# Substitutions in a nanobody against a Zavarzinia ferredoxin domain

The target is a (2Fe-2S) ferredoxin domain-containing protein from Zavarzinia.

Target sequence: MAKDTGKALNTGWDDIVLVCAKCERKLKGGFGPSGKKDLSKVLARALDEQGARIGVVETLCLDVCPRGGVTALLASRPGRFSVIREGTPVEDALAALDLDEAQSG

Starting nanobody, numbered sequentially: EVQLVESGGGLVQTGGSLRLSCTASGSISDFAFMGWYRQVPGTQYELVAGIISDGIIVYEDSVKGRFTISRDNAKNTLYLQMNSLKPEDTGMYYCAGVLTRGLSASWGQGTQVTVSS

The two are predicted to dock like this:
């Protein structure tokens, strides 16, 4: 009997950014140069361009959907949720998730 | 409030195997994410393996091909099968998960894994 129901991906990832799909659906974009992209997409592109071994996955609901923002967290820090406001540059979104090398605080 | 209890740790020789179990007091389908974390004394903990509610799985690079995460929703249990163990795998292993509602994570108390060289 298969225990791997759903999407079992053999990834090269060391970590995952979980992004609330409900927040994204309510916001309908708000990110990227044009302001029309979902947060999950701009993060995935940025992490891939950096060569980071970090995937970005939409999850069904984290049930914290702030006005004008998207809730996300890094799986390696499961108690540290971040709210990423629409219009936030991708570099700042990465920093909010402790994914930049400059300084976390 | 969901409680997590780990079991299956122990002392094993290099090359050996262990199977960790994490039993939840409630439904594990309430977690958006569940994972196994480890901490070697004097270091920060790290994510070893994780599984998302829709079945997507991630592994730390050093355990790929040796460790397998799985879950049994009917038994509310998360598993970590650890094969080809190395001394570097020694540490306290924790089960943790992020609930689908609220901004909280549940952590188990940990189970010790010691791999002798």
């Amino acid at each position: 009997m298969a225990k791997d129901t759903g999407k079992a991906l053999n990834t090269g990832w060391d970590d995952i950014v979980l992004v609330c799909a409900k927040c994204e659906r309510k916001l309908k974009g708000g990110f990227g140069p044009s302001g029309k992209k979902d947060l999950s997409k701009v993060l995935a592109r940025a992490l891939d361009e950096q060569g980071a071994r970090i995937g970005v996955v939409e999850t069904l609901c984290l049930d914290v959907c702030p006005r004008g923002g998207v809730t996300a967290l890094l799986a390696s820090r499961p108690g540290r949720f971040s709210v990423i406001r629409e219009g936030t540059p991708v570099e700042d979104a990465l920093a909010a998730l402790d994914l930049d090398e400059a300084q976390s605080g | 409030e969901v409680q997590l209890v780990e079991s299956g740790g122990g002392l094993v020789q290099t090359g050996g195997s262990l199977r960790l179990s994490c039993t939840a007091s409630g439904s594990i389908s309430d977690f958006a994410f569940m994972g196994w974390y480890r901490q070697v004394p004097g270091t920060q903990y790290e994510l070893v393996a994780g599984i998302i509610s829709d079945g997507i799985i991630v592994y730390e690079d050093s355990v790929k091909g040796r460790f397998t995460i799985s879950r049994d929703n009917a038994k509310n249990t998360l598993y970590l099968q650890m094969n080809s163990l190395k001394p570097e795998d020694t540490g306290m292993y924790y089960c943790a998960g992020v609930l689908t509602r609220g901004l909280s994570a549940s952590w188990g108390q940990g189970t010790q894994v010691t791999v002798s060289s």

All structures and binding effects here come from computation, not measurement.

## Round 1: V to T at position 58, R to K at position 101

Binding-wise, this variant is predicted to be severely impaired. Binder V58 rests against target W13, D14 and I16, while R101 only grazes target L62 and D63. The variant cannot be placed reliably. A hydroxyl may suit the largely nonpolar site at 58 poorly, but neither substitution is tested alone.

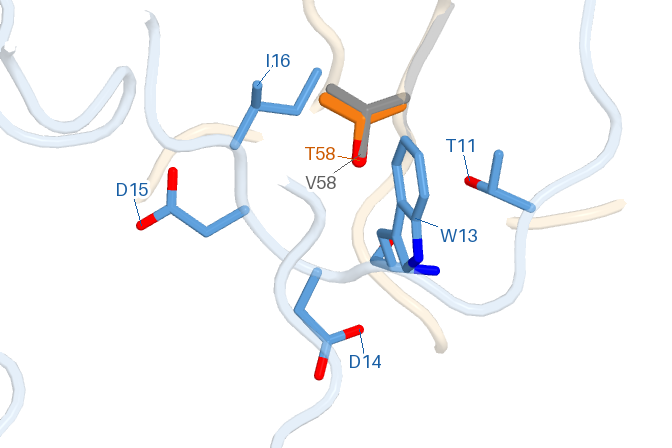
V to T at position 58 on the parent's pose, near target W13, D14 and I16, with the old side chain gray, the new orange and the target blue. Dashes in these pictures mark polar contacts in a single prediction; some don't hold up in repeat predictions, and the text doesn't count them.

## Round 2: L to F at position 103

From what the model says, F103 likely diminishes binding. Binder L103 lies against target V64 and F81; with F, the pose becomes uncertain. The rigid ring may be hard to accommodate in this parent.

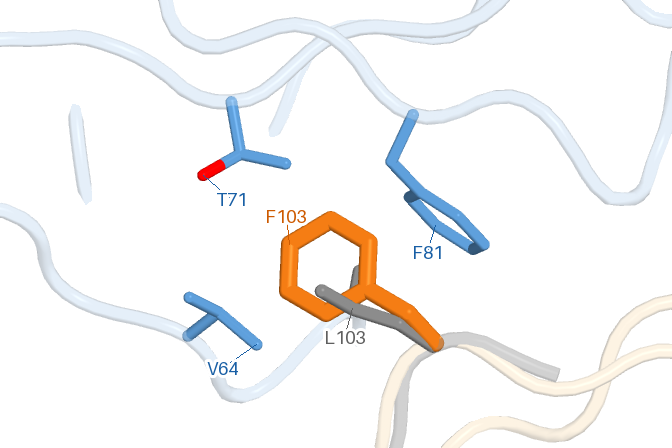
L to F at position 103, with target V64, T71 and F81.

## Round 3: I to F at position 52

The F52 variant is predicted to bind much less strongly. Binder I52 meets a hydrophobic patch of target I16, L18 and V57. No dependable pose emerges with F, suggesting too little room for a ring.

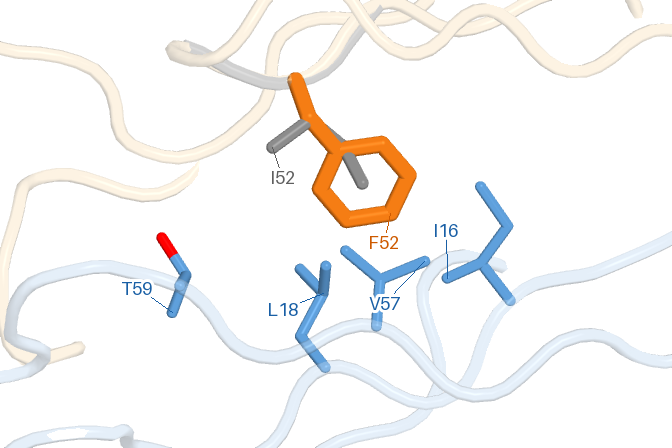
I to F at position 52 on the parent's pose, near target I16, L18 and V57.

## Round 4: A to S at position 32, G to W at position 55, V to W at position 98

Assessed together, these are predicted to underperform the parent badly. Binder A32 and G55 only skim the target, while V98 sits against target P78 and F81. The variant has no convincing pose. Two added tryptophans could crowd the interface, though their effects cannot be separated.

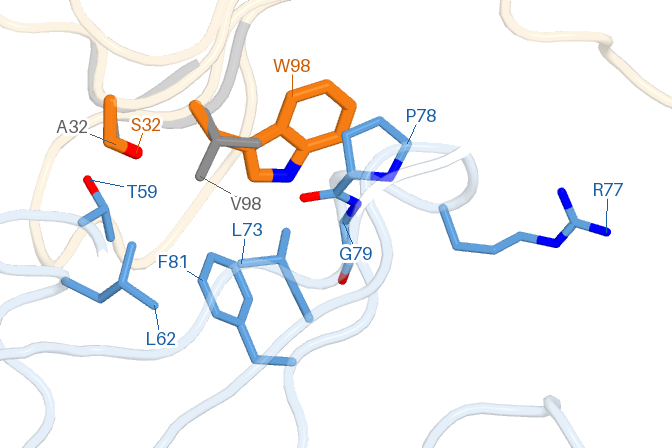
V to W at position 98 and A to S at position 32 on the parent's pose, near target T59, P78 and F81.

## Round 5: I to V at position 57

With V57 on the binder, predicted binding goes up, and this variant becomes the parent. I57 only brushes target K7, L9 and T11. V57 contacts target A8 and makes a backbone hydrogen bond with L9. The shorter side chain may let the two backbones approach.

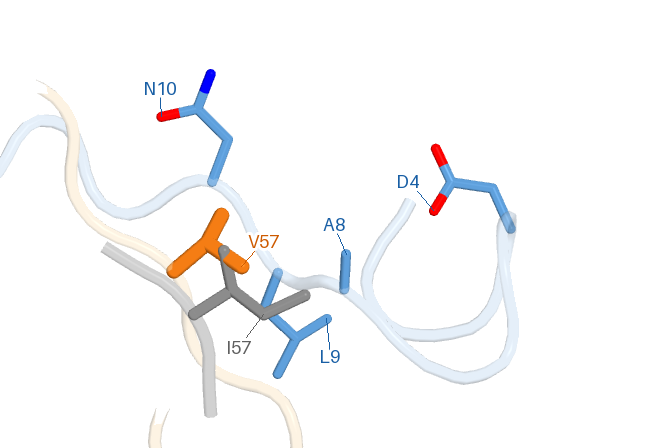
I to V at position 57, with target A8, L9 and N10.

## Round 6: F to W at position 33

In predicted binding, the W33 variant is heavily impaired. Binder F33 covers target L18 and A75, whereas W yields no trustworthy pose. Its double ring is plausibly too large here.

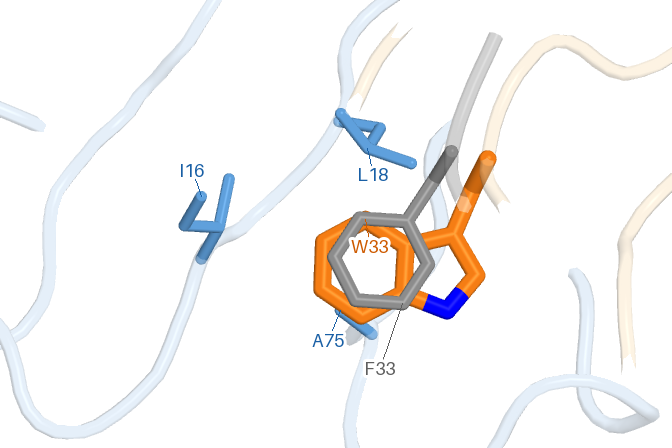
F to W at position 33, with target I16, L18 and A75.

## Round 7: F to S at position 33

According to the model, S33 likely diminishes binding sharply. The pose is again unresolved. Small, polar serine would leave target L18 and A75 poorly covered, so the site appears to need both the size and the nonpolar surface of F.

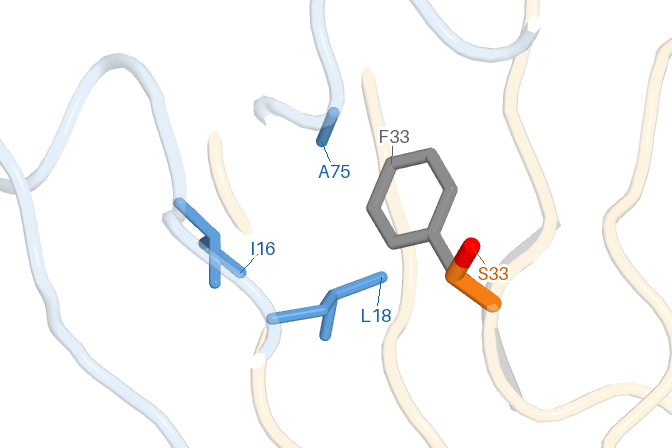
F to S at position 33 on the parent's pose, near target I16, L18 and A75.

## Round 8: S to L at position 29

The L29 variant is expected to bind about as strongly as the parent, which is kept. Neither side chain holds a lasting target contact, so the added hydrophobic surface apparently finds no partner.

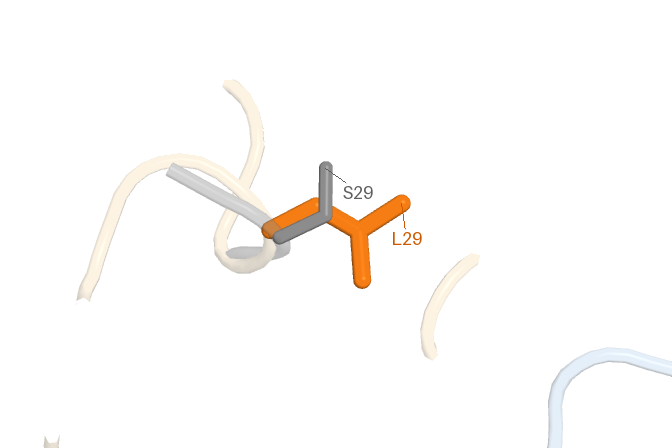
S to L at position 29, with no target residue close enough to draw.

## Round 9: Y to R at position 59, L to I at position 103

This pair is predicted to perform like the parent and is not adopted. Binder Y59 barely reaches target W13 and D14; R59 hydrogen-bonds to target N10 and the W13 backbone. I103 still contacts target V64 and F81 but loses the backbone bond to L62, and binder V58 leaves target D14. Gains and losses may cancel.

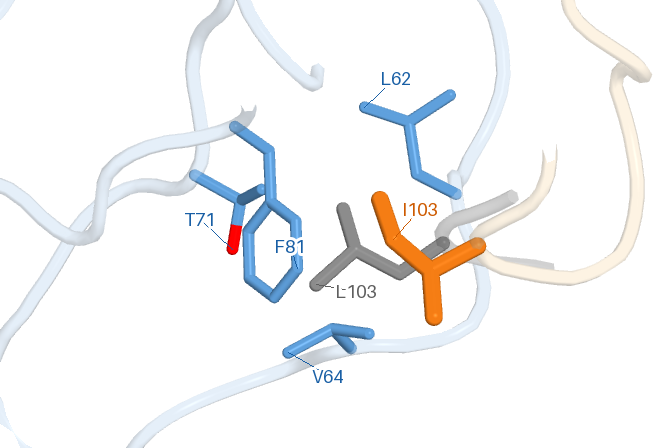
L to I at position 103, with target L62, V64 and F81.

## Round 10: S to W at position 104

With W104, computed binding falls below the parent's. Binder S104 hardly meets target F81, while W reaches P78 and G79. However, binder Y37, V98 and L103 lose contact with target S76, P78 and F81, respectively. The large ring seems to displace useful neighbors.

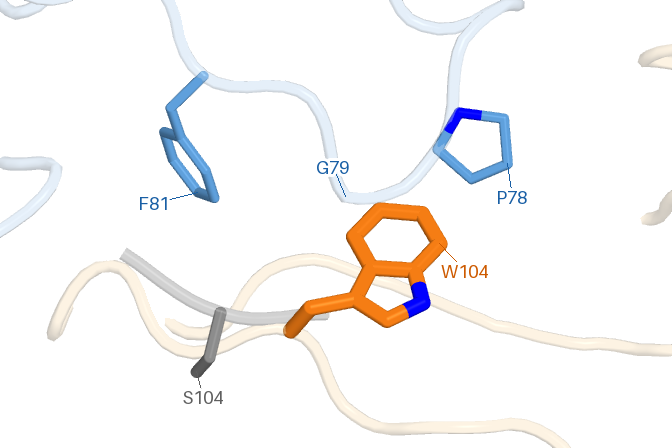
S to W at position 104, with target P78, G79 and F81.

## Round 11: Y to V at position 59, R to V at position 101, L to V at position 103

As for binding, this variant is predicted to be impaired. Binder positions 59 and 101 remain peripheral. V103 adds packing against target L62 and T71 but loses the backbone bond to L62, and binder V58 leaves target D14. Round 9 shares these losses, so they do not fully explain the decline.

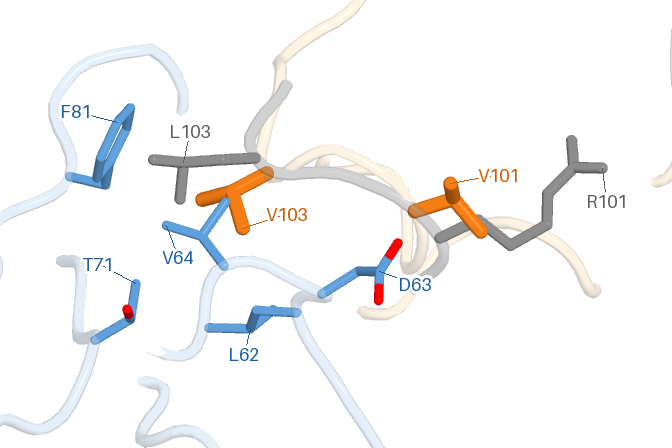
L to V at position 103 and R to V at position 101, with target L62, D63, V64 and F81.

## Round 12: Y to A at position 59

The model suggests A59 has little effect on binding, and the parent stays. Both Y and A only graze target W13 and D14, so the ring appears dispensable.

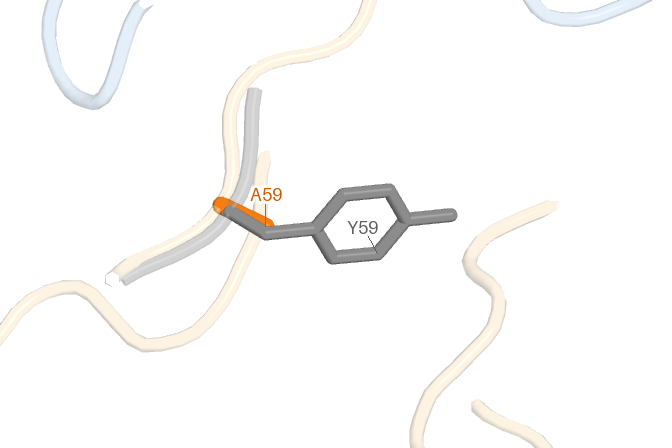
Y to A at position 59, with no target residue close enough to draw.

## Round 13: G to S at position 55, V to L at position 58

This variant is predicted to bind less strongly. Binder S55 loses the backbone hydrogen bond G55 makes with target L9, and L58 trades target D14 for D15. Binder I56 also leaves target L9 and W13, despite new contacts by I52 and K64. Glycine's flexibility may help CDR2 fit, but either substitution could be responsible.

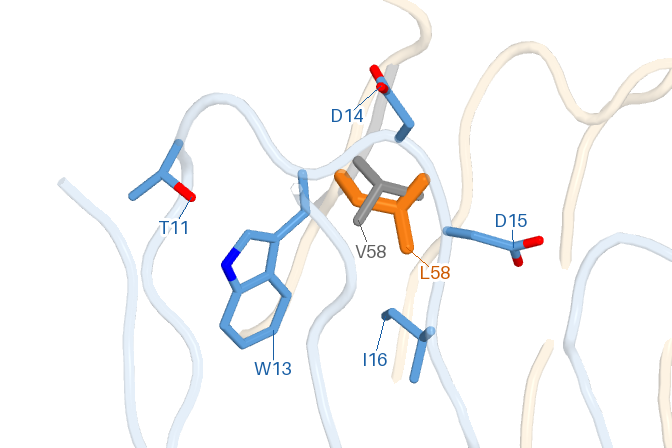
V to L at position 58, with target W13, D14, D15 and I16.

## Round 14: I to T at position 52, Y to A at position 59, L to F at position 103

Assessed as a set, these are predicted to outperform the parent by far, and all three carry forward. Binder T52 touches the target more lightly than I52, and A59 gains a backbone hydrogen bond with target W13. F103 gives up target V64 and the L62 backbone bond, but spreads across C20, T59, T71, L73 and F81.

Alone, F103 fares worse in an earlier parent and A59 is neutral. Perhaps the smaller T52 lets the binder settle so that the ring fits, but no substitution can take sole credit.

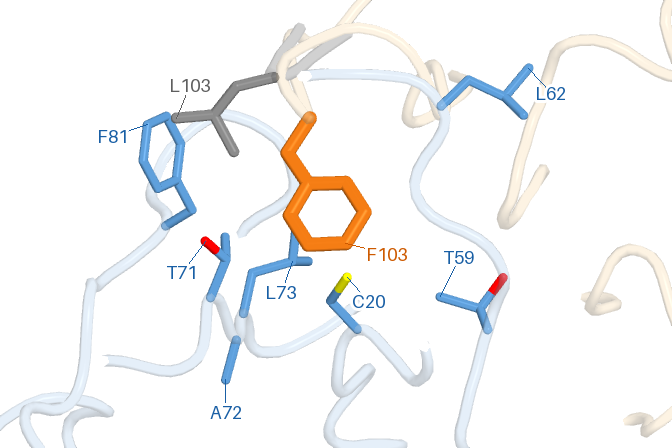
L to F at position 103, with target C20, T59, T71, L73 and F81.

## Round 15: F to Y at position 33, G to Y at position 102

With these tyrosines, modelled binding is down against the parent. Binder Y33 keeps target L18 and A75, and position 102 remains marginal. Yet binder F103 loses target C20 and T59, and V58 loses D14. Replacing the neighboring glycine may unseat F103, though Y33 could also contribute.

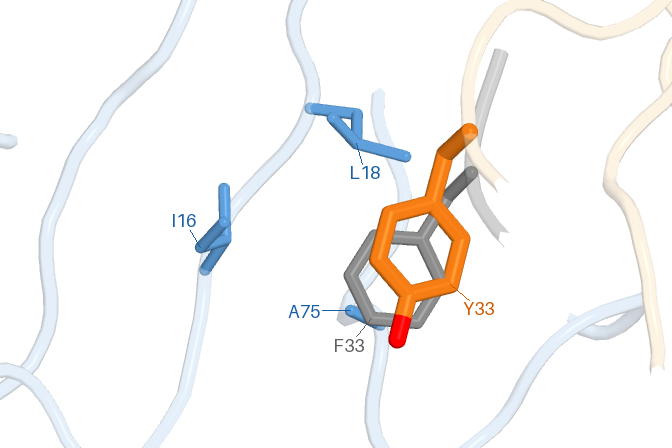
F to Y at position 33, with target I16, L18 and A75.

## Round 16: I to L at position 56, T to Y at position 100

Binding-wise, this variant is predicted to be greatly improved, and it becomes the parent. At binder position 56, contact shifts from target W13 and V57 to L9 and T11. Where T100 only skims the target, Y100 lies against L60 and L62 and hydrogen-bonds to the L62 backbone. Both may improve hydrophobic coverage, outweighing binder F33's lost contact with target L18.

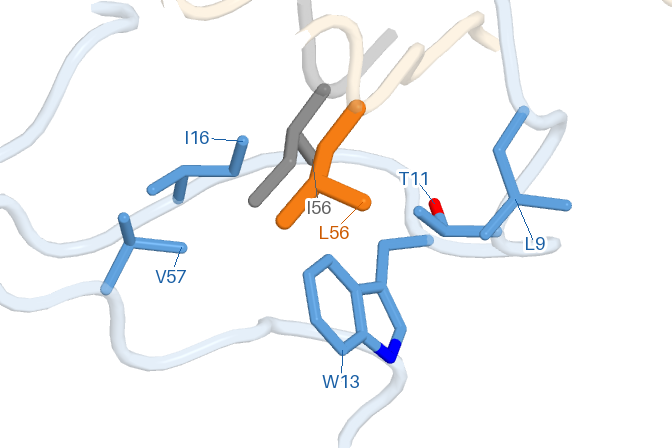
I to L at position 56, with target L9, T11, W13 and V57.

## Round 17: V to T at position 57, V to D at position 58, Y to I at position 100

From what the model says, these likely diminish binding severely. In the parent, binder V57 bonds with the backbone of target L9 and T11, V58 contacts target W13, D14 and I16, and Y100 covers the two leucines. No reliable pose survives. Repulsion between binder D58 and target D14 is one possible cause among three changes.

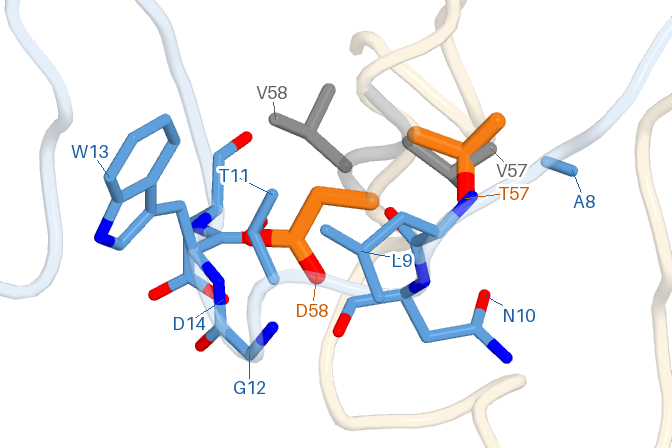
V to D at position 58 and V to T at position 57 on the parent's pose, near target L9, T11, W13 and D14.

## Round 18: Y to D at position 100

The D100 variant is expected to bind less strongly. It barely reaches target L60 and L62, and binder positions 100 and 102 both lose backbone bonds to L62, although F103 gains target L18 and A72. A short, charged side chain seems a poor replacement for a ring against leucines.

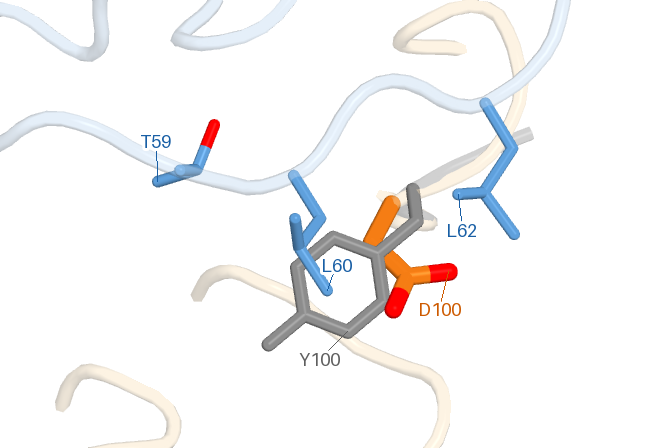
Y to D at position 100, with target T59, L60 and L62.

## Round 19: L to I at position 56, V to Y at position 58

This pair is predicted to underperform the parent by a wide margin. Binder L56 contacts target L9 and T11, and V58 sits by W13, D14 and I16, but the variant has no credible pose. Earlier parents tolerate I56, which points toward the bulky Y58 without proving it.

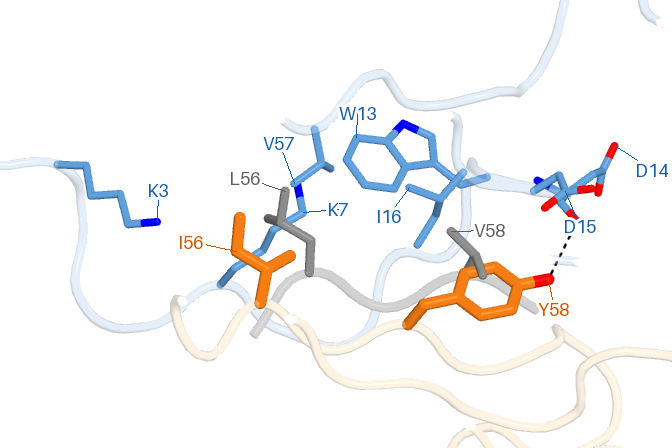
V to Y at position 58 and L to I at position 56 on the parent's pose, near target W13, D14 and I16.

## The resulting design

The best design comes from round 16 and carries T52, L56, V57, A59, Y100 and F103. It has a confidently modelled interface and is predicted to bind far better than the start.

Final sequence: EVQLVESGGGLVQTGGSLRLSCTASGSISDFAFMGWYRQVPGTQYELVAGITSDGLVVAEDSVKGRFTISRDNAKNTLYLQMNSLKPEDTGMYYCAGVLYRGFSASWGQGTQVTVSS

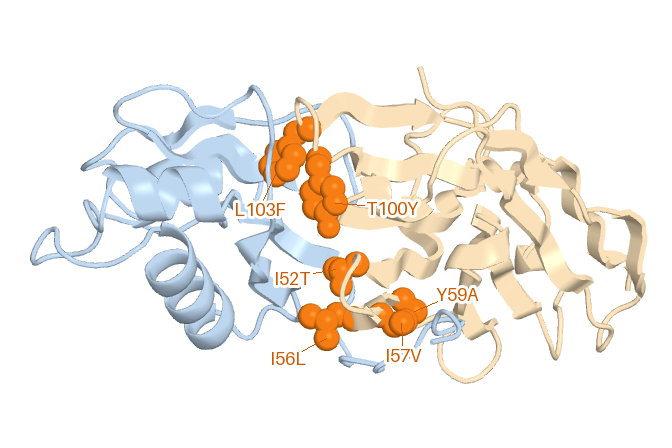
The final complex, with the target pale blue, the binder pale orange and side chains changed from the start as orange spheres.

## What this target wants

The predictions favor a CDR2 that follows the target's L9 to W13 loop, with backbone hydrogen bonds from binder G55, V57 and A59 and nonpolar packing from L56. Position 58 seems to suit compact valine: every replacement fares worse, though always alongside other substitutions.

In CDR3, they favor aromatic Y100 against target L60 and L62, and F103 among target C20, V64, L73 and F81. That phenylalanine is favored only in the company of T52, V57 and A59. Binder V98 supplies compact packing against target L18, L73 and P78.

Binder F33, Y37 and L47 gather around target A75, while A105 and W107 contact target P78. Salt bridges join binder D61 to target R53 and binder R101 to target D63.

The predictions discourage replacing F33, adding large rings at 52 or 104, and placing aspartate at 100. They offer little reward for changing position 29 or keeping a large side chain at 59.